The site on the epsilon chain of ATP synthase from Mycoplasmatota posed a problem of mixed chemistry. Its largely helical surface placed hydrophobic leucines and an isoleucine among arginines and glutamates, so a nanobody had to cover nonpolar patches while accommodating charges of both signs. All structures and binding outcomes described here were computational predictions, and none was measured.

Target sequence: MEKTVKLKIITVHGIFFEDDIVSINLRTKTGGEITLLPNHAPFVSNIDVCKMKVVLPANIKKLFYIGVGLLYVENNIIRIITDDILGADNIDIERARKEQELLLAELSKIQNVKERAVFEYRLRKVINRIEVYNNKNK

Starting nanobody: QVQLVESGGGLVQVGGSLRLSCVVSGSTIENTLIGWYRQAPGKRREMVADIYSPRTTVYAGSVKGRFTISRDNAKKTSYLQMNNVKPEDTGVYYCRLLTYGEYWGQGTQVTVSS

Backbone model:
């Protein structure tokens, strides 16, 4: 019997995802790319913009885009709190590619350092959404 | 993994020209932001030029009209053409790519001599 850990992803609209999983791969701001397995020691971290891969029992794989969020691991439960998450199948690729073009055009006009950082971060989010879409069947 | 390697730096006389190259591996450069920054001794790293989309470019005021940024998407390479160089152009030049994350090269030294 495969060992599992409970994954609970929570947004302002309630529970986005709740199921027993075999593993999850994501990127943290301080630790880079990590894979969490059942019975991992407790910790808390900030999630960096990334492609997030979830493996369920019977080797069922799900791919998500996640922007910013909090990651809590405790008592064989992985909790993710975020308002910026999409499953690969829910990404509107045409809108994402259009947004990328618009962000690139806007960046050419911005001189303020803080304003540029905001737009560059938005661009990074859009690129990650496109990457998740392009890799959904892998 | 994404890697950026700069080349083309060296010694150049005031008023001369130099061409820097940045080769990207592990990613395409189409529809990304790629650019050049520089750092002189004792100063903060500053933007020199950025290229967005095929032809949209932005330059620091201090280099406008003298430097030209370009890219070759097929070769995954960005170029910085430096013309009419001045002593204040001396520094380490870094390539930067903004795609899934933010990536930097290790830098190439440019020294302008009189």
């Amino acid at each position: 019997m495969e060992k599992t850990v409970k994954l609970k992803i929570i947004t302002v609209h309630g529970i986005f995802f709740e199921d027993d999983i075999v593993s999850i791969n994501l990127r943290t701001k301080t630790g880079g790319e990590i894979t969490l397995l059942p019975n991992h020691a407790p910790f808390v971290s900030n999630i960096d913009v990334c492609k997030m891969k979830v493996v369920l029992p019977a080797n069922i794989k799900k791919l998500f885009y996640i922007g910013v969020g909090l990651l809590y691991v405790e008592n064989n439960i992985i909790r993710i709190i975020t308002d910026d998450i999409l499953g690969a199948d829910n990404i509107d690729i045409e809108r994402a590619r259009k947004e990328q073009e618009l962000l690139l055009a806007e960046l050419s006009k911005i001189q303020n350092v803080k304003e540029r950082a905001v737009f560059e971060y938005r661009l990074r989010k859009v690129i990650n959404r496109i990457e998740v879409y392009n890799n959904k069947n892998k | 993994q994404v890697q950026l390697v700069e080349s083309g730096g060296g010694l150049v006389q005031v008023g001369g020209s130099l061409r820097l190259s940045c080769v990207v591996s592990g990613s395409t450069i189409e529809n990304t932001l790629i650019g050049w920054y520089r750092q002189a001794p004792g100063k903060r790293r500053e933007m020199v030029a950025d290229i967005y989309s095929p032809r949209t470019t932005v330059y620091a005021g201090s280099v406008k009209g003298r430097f030209t940024i370009s890219r070759d998407n097929a070769k995954k390479t960005s170029y910085l053409q430096m013309n009419n160089v001045k002593p204040e152009d001396t520094g380490v030049y870094y390539c930067r790519l903004l795609t899934y994350g933010e990536y930097w090269g290790q830098g190439t030294q440019v020294t302008v001599s009189s």

Residues were numbered sequentially along each chain, without an antibody numbering scheme. In the starting model, the binder's CDR1 reached target Q100, CDR2 lay against L104, L107, S108 and R116, and CDR3 ran from E120 to E131. Each step made one or two replacements in the best design so far, called the parent, and was compared with it.

## Step 1: L33R

Binder L33, in CDR1, made only marginal contact with target L104, L107, R116, E120 and L123. L33R ranked lower and was dropped. The variant had no reliable modelled pose. Although arginine could in principle pair with E120, it probably fitted poorly among three leucines and beside the positive R116.

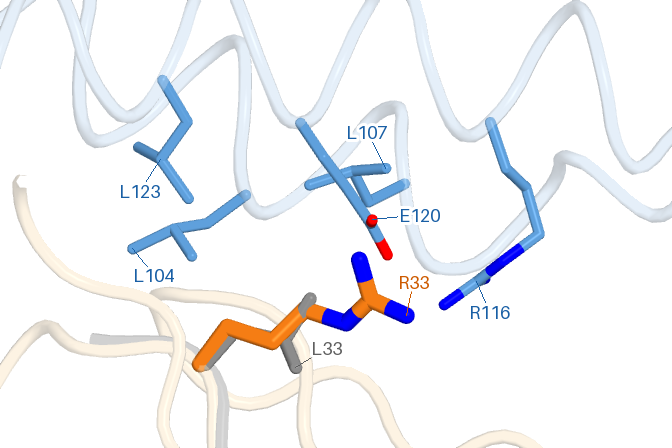
L33R laid onto the parent's pose near target L104, L107, R116, E120 and L123, with the old side chain gray, the new one orange and target residues blue. Each close-up shows one of several predicted models, with close polar atoms joined by dashes; only those that persist from model to model count as bonds in the text.

## Step 2: D50L

Binder D50, in CDR2, formed a salt bridge with target R116. With D50L, predicted binding was reduced, and the parent was retained. No dependable complex emerged. Leucine is similar in size to aspartate but uncharged, so the likely cost was leaving R116 without its acidic partner.

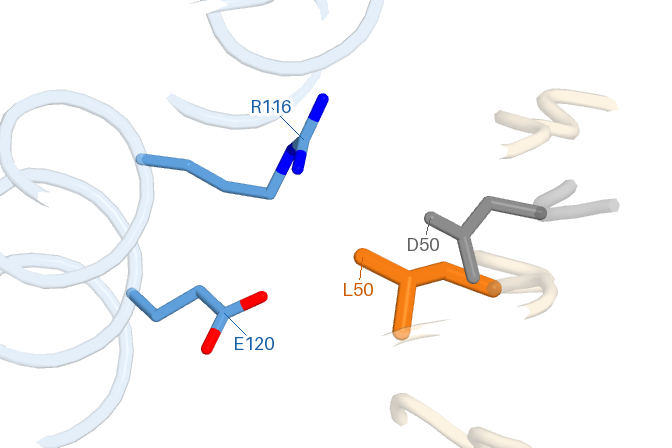
D50L with target R116 and E120.

## Step 3: Y100S

In CDR3, binder Y100 packed against target I127 and E131, while its backbone hydrogen-bonded to R124 and N128. The modelled interface improved greatly with Y100S, which became the parent.

Serine kept both backbone bonds, rested against N128 and added a hydrogen bond to E131. Binder L98 also gained contact with target L123. Removing the bulky ring may have let the loop settle more comfortably on the helix, with the hydroxyl a possible further benefit.

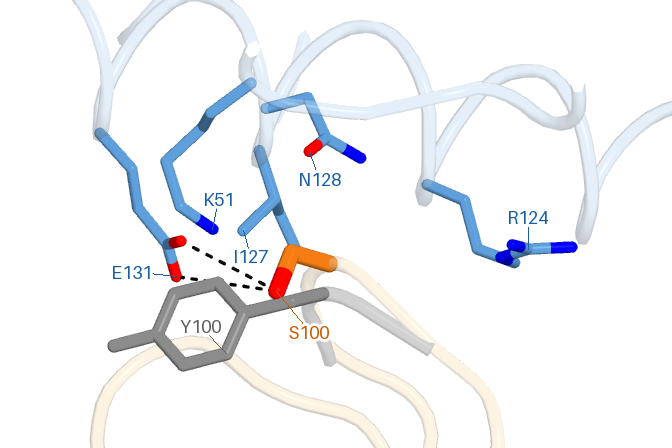
Y100S with target K51, R124, I127, N128 and E131.

## Step 4: G101S

Binder G101, the next CDR3 residue, only grazed target R27 and R124. The predicted effect of G101S was negative, so glycine stayed. Serine made the same faint contacts, while binder L98 lost its packing against target L123. A small shift of the loop may have been responsible, but the local contacts offered no clear explanation.

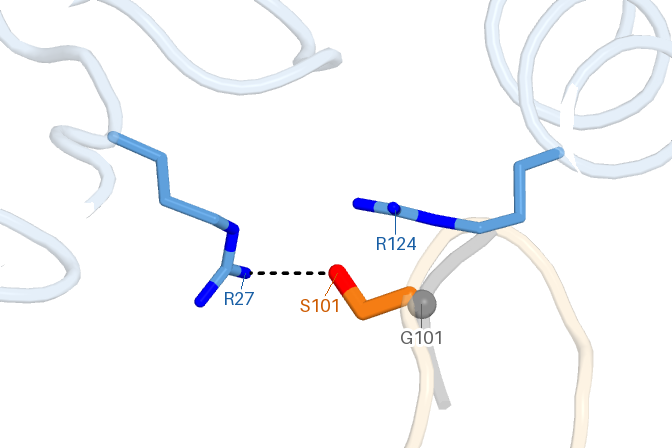
G101S with target R27 and R124.

## Step 5: Y52P

Binder Y52, in CDR2, lay across target L104, L107 and S108 and hydrogen-bonded to R116 and the L107 backbone. Y52P left predicted binding essentially unchanged and was not adopted.

Proline retained contact with L104 and S108 but made neither hydrogen bond. Binder L33 now packed against target E120, and binder T56 against S108, whereas the contact between binder L98 and target L123 disappeared. Binder D50 moved near the like-charged E120 as binder E102 moved away. These rearrangements may have offset the loss of the tyrosine.

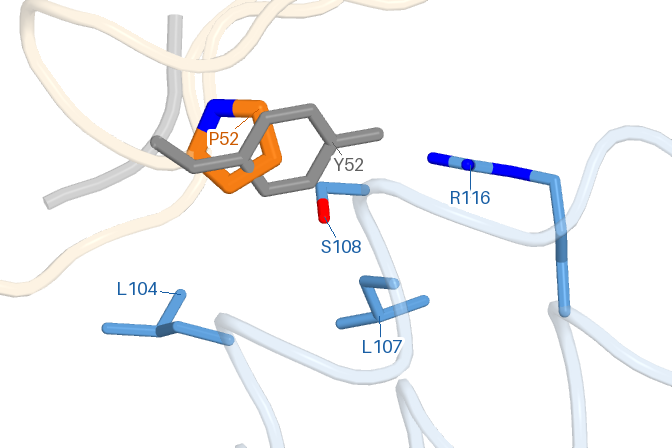
Y52P with target L104, L107, S108 and R116.

## Step 6: V58D

Binder V58, also in CDR2, packed against target S108. The modelled interaction became stronger with V58D, and the replacement was carried forward alongside Y100S. Aspartate gave up that packing and only brushed target Q111. A polar group may have suited this edge of the site, but no new bond accounted for the gain.

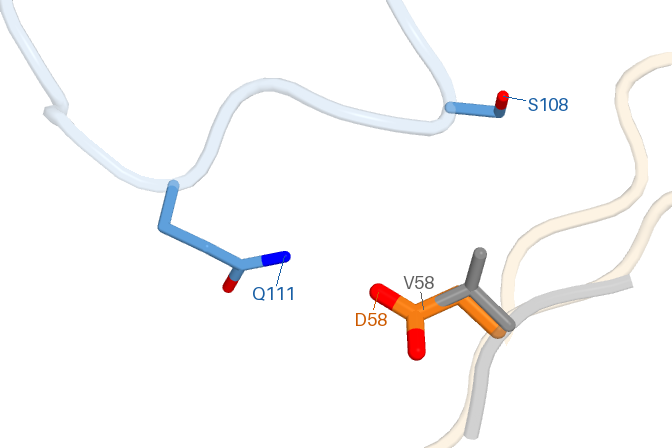
V58D with target S108 and Q111.

## Step 7: L33F + T56S

Binder L33 lightly touched target L104, R116, E120 and L123, and binder T56 in CDR2 lightly touched S108. L33F + T56S ranked far lower and was discarded. The complex could not be modelled with confidence. Phenylalanine may have crowded position 33, where the longer arginine had also fared poorly, but its effect could not be separated from that of T56S.

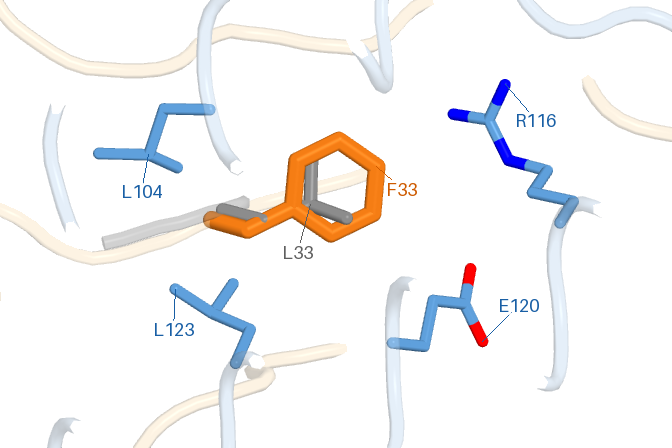
L33F with target L104, R116, E120 and L123.

## Step 8: G101S

G101S was tried again in the parent that now carried D58, where binder G101 still just reached target R27 and R124. This time predicted binding was about the same, and the parent stood. The faint contacts persisted, although binder S100 lost a backbone hydrogen bond to target R27 that was present in this parent. Serine thus offered no advantage in either background, and its cost appeared to depend on context.

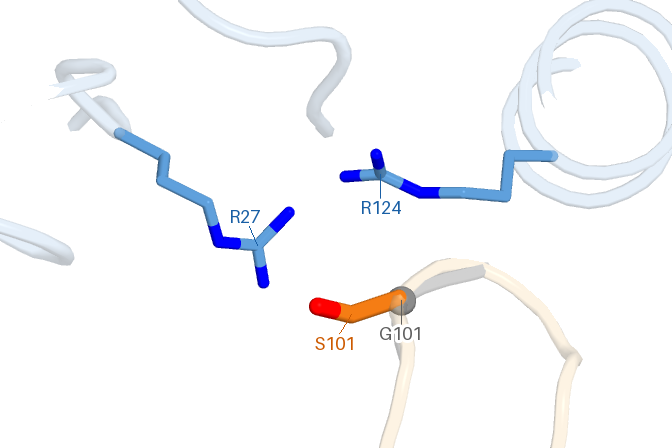
G101S with target R27 and R124.

## Step 9: T32P

Binder T32, in CDR1, had only a glancing contact with target L104. The modelled interface deteriorated sharply with T32P, which was set aside. Proline made no consistent contact with the target. So small a loss of contact hardly explained the result. More plausibly, proline restricted the backbone and removed an amide hydrogen, disturbing the loop that presented binder N31 and L33.

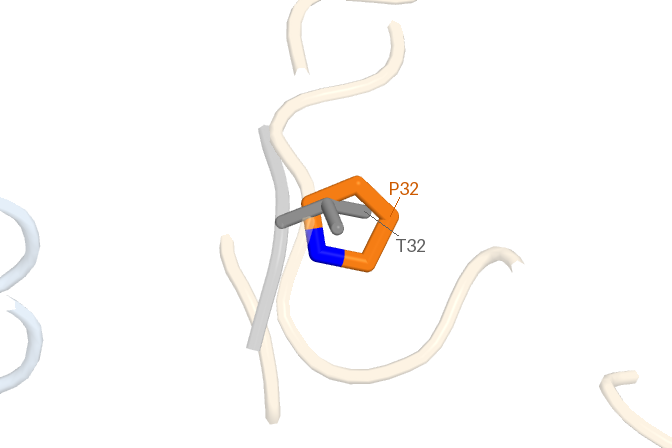
T32P, with no target residue near enough to be drawn.

## Step 10: Y52L

In this parent, binder Y52 packed against target L107, S108 and R116 and hydrogen-bonded to R116. Y52L had a strongly negative predicted effect, and tyrosine was kept. No convincing pose was obtained.

Leucine lacks both the flat ring and the hydroxyl, but proline lacks them too and had been tolerated in an earlier parent. Shape may therefore have mattered, with branched leucine unable either to lie like tyrosine or to permit the rearrangement seen with proline.

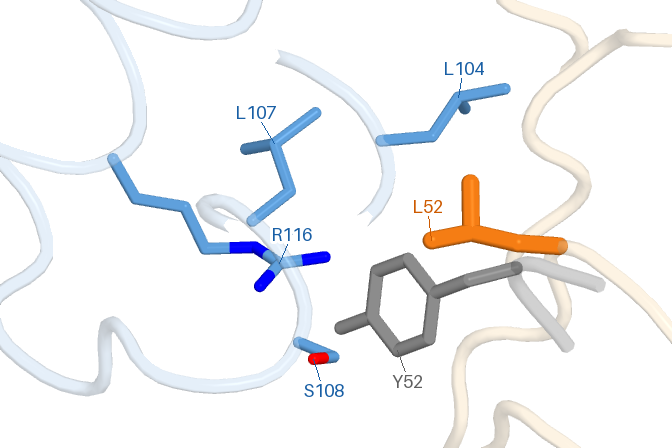
Y52L with target L104, L107, S108 and R116.

## Step 11: D58S + S100V

Binder D58 skimmed target Q111. Binder S100 packed against N128 and hydrogen-bonded to E131, with backbone bonds to R27, R124 and N128. D58S + S100V ranked about level with the parent and was not carried forward.

S58 had no persistent target contact. V100 kept the backbone bonds to R124 and N128 and packed against I127, N128 and E131, but the hydrogen bonds to R27 and E131 were gone. Compact size may have mattered more than a hydroxyl at position 100, although the two replacements could have masked each other's effects.

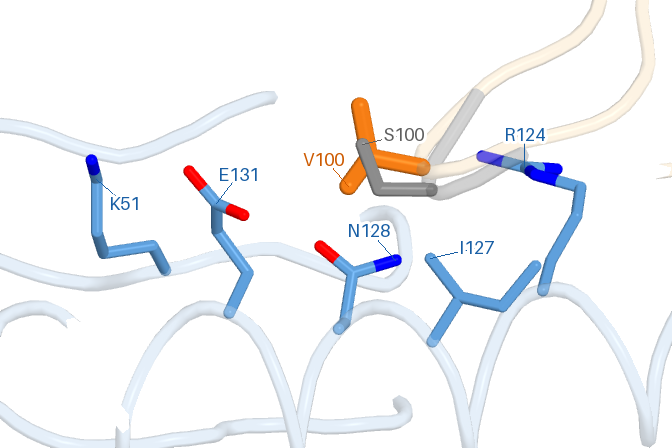
S100V with target K51, R124, I127, N128 and E131.

## Step 12: T99K

Binder T99, in CDR3, sat at the fringe of target R124, I127 and E131. Predicted binding fell steeply with T99K, leaving the parent in place. The variant could not be placed reliably on the target. Despite the nearby E131, lysine was possibly too long for this position or was repelled by R124.

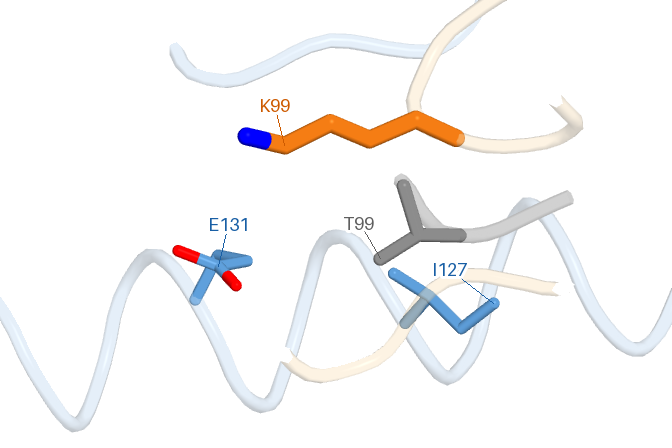
T99K with target I127 and E131.

## Step 13: D58F + T99P

Binder D58 made slight contact with target Q111, as did binder T99 with R124, I127 and E131. D58F + T99P made the modelled interaction much weaker and was rejected. The pose was again uncertain. Proline could have distorted the backbone next to the hydrogen bonds of binder S100, or phenylalanine could have been ill suited to a polar edge. Neither replacement was tested alone.

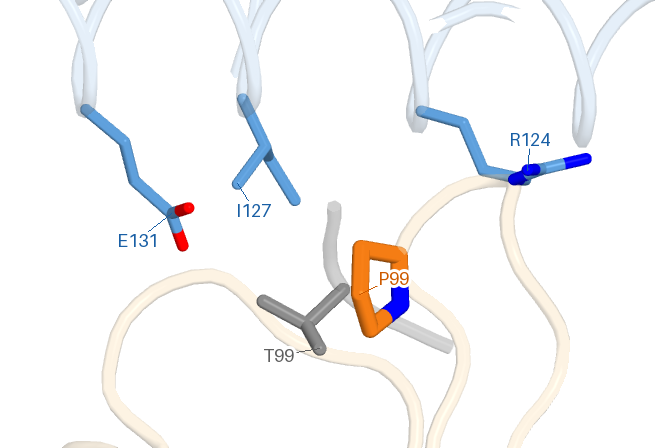
T99P laid onto the parent's pose, with target R124, I127 and E131.

## Step 14: T56Y

Binder T56 scarcely reached target S108. T56Y ranked far below the parent and went no further. It yielded no trustworthy pose. The ring may have crowded the helix around target L104 and S108, suggesting that a sparse contact did not necessarily mean spare room.

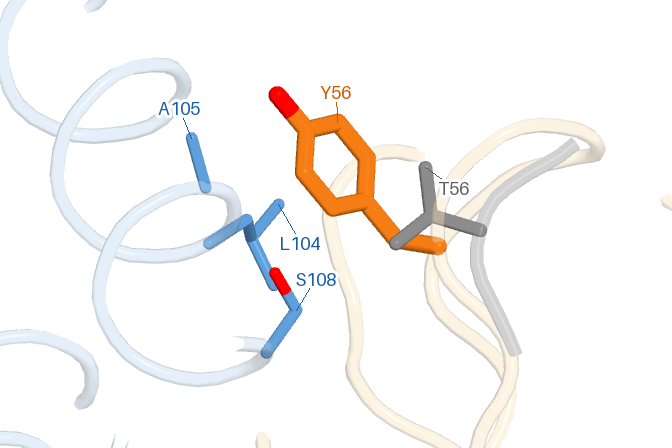
T56Y laid onto the parent's pose, with target L104, A105 and S108.

## Step 15: N31G + T99S

Binder N31, in CDR1, packed against target Q100 and hydrogen-bonded to it through the backbone, while binder T99 remained in light contact with R124, I127 and E131. Predicted binding was improved by N31G + T99S, and both replacements entered the parent.

G31 kept the backbone bond without the packing, and S99 retained the light contacts of threonine. Binder S100 no longer packed against target N128. With no contact gained, the cause was unclear. Smaller side chains may have eased the fit of the loops, but neither replacement could be credited individually.

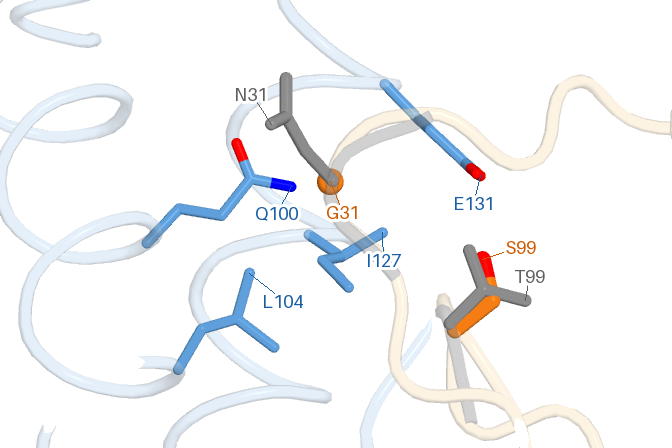
N31G + T99S with target Q100, L104, I127 and E131.

## Step 16: R96D

Binder R96, in CDR3, formed a salt bridge with target E120. The modelled interface deteriorated markedly with R96D, so arginine remained. No well-defined complex was predicted. Reversing the charge presumably turned attraction into repulsion, in a region where binder E102 already lay close to E120.

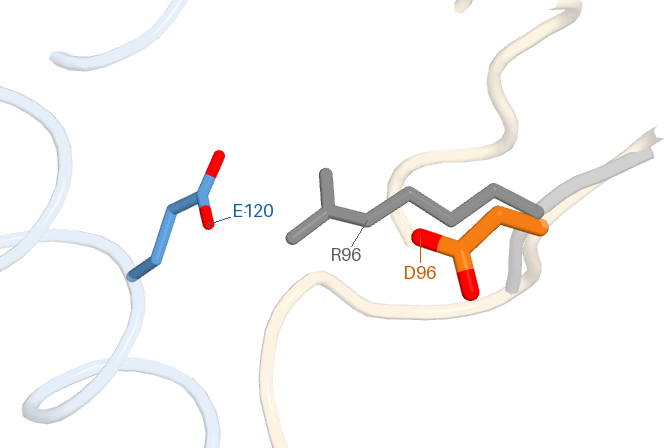
R96D laid onto the parent's pose, with target E120.

## The final design and the needs of the site

The best design was the parent established in step 15, carrying N31G + V58D + T99S + Y100S. It ranked far higher than the starting nanobody, and its interface was predicted with confidence.

Final nanobody: QVQLVESGGGLVQVGGSLRLSCVVSGSTIEGTLIGWYRQAPGKRREMVADIYSPRTTDYAGSVKGRFTISRDNAKKTSYLQMNNVKPEDTGVYYCRLLSSGEYWGQGTQVTVSS

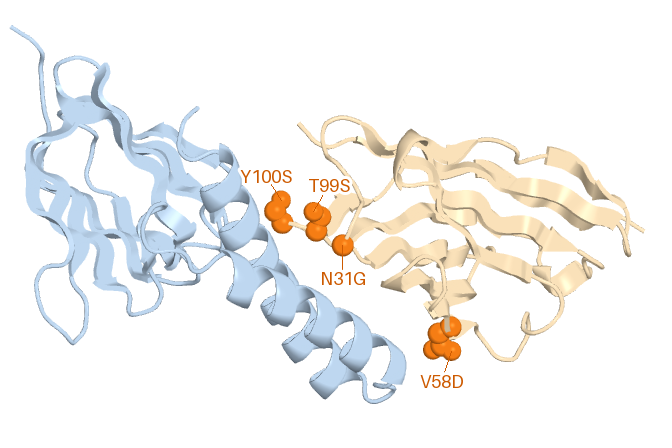
The whole final complex, with the target pale blue, the binder pale orange and side chains that differ from the start shown as orange spheres.

The predictions favored complementary charges at the center of the site: an acid at binder position 50 for target R116, and a base at position 96 for target E120. Binder Y52 covered target L104, L107, S108 and R116 and hydrogen-bonded to R116. Proline was tolerated there in one background, whereas leucine fared badly in another. Binder L98 packed against target E120 and R124, although no alternative was tried, and the proximity of binder E102 to target E120 remained an untested liability.

At the ends of the site, the models favored backbone hydrogen bonds from small residues, with binder G31 bonding to target Q100 and binder S100 to R124 and N128. Serine in place of tyrosine at position 100 gave the largest predicted gain and also bonded to target E131. Aspartate was preferred to valine at binder position 58, and the best design had serine at 99 and glycine at 101.

The predictions argued against breaking either salt bridge, introducing proline at binder position 32, or placing long or bulky side chains at positions 33, 56 and 99, even though the original residues there had made little contact with the target.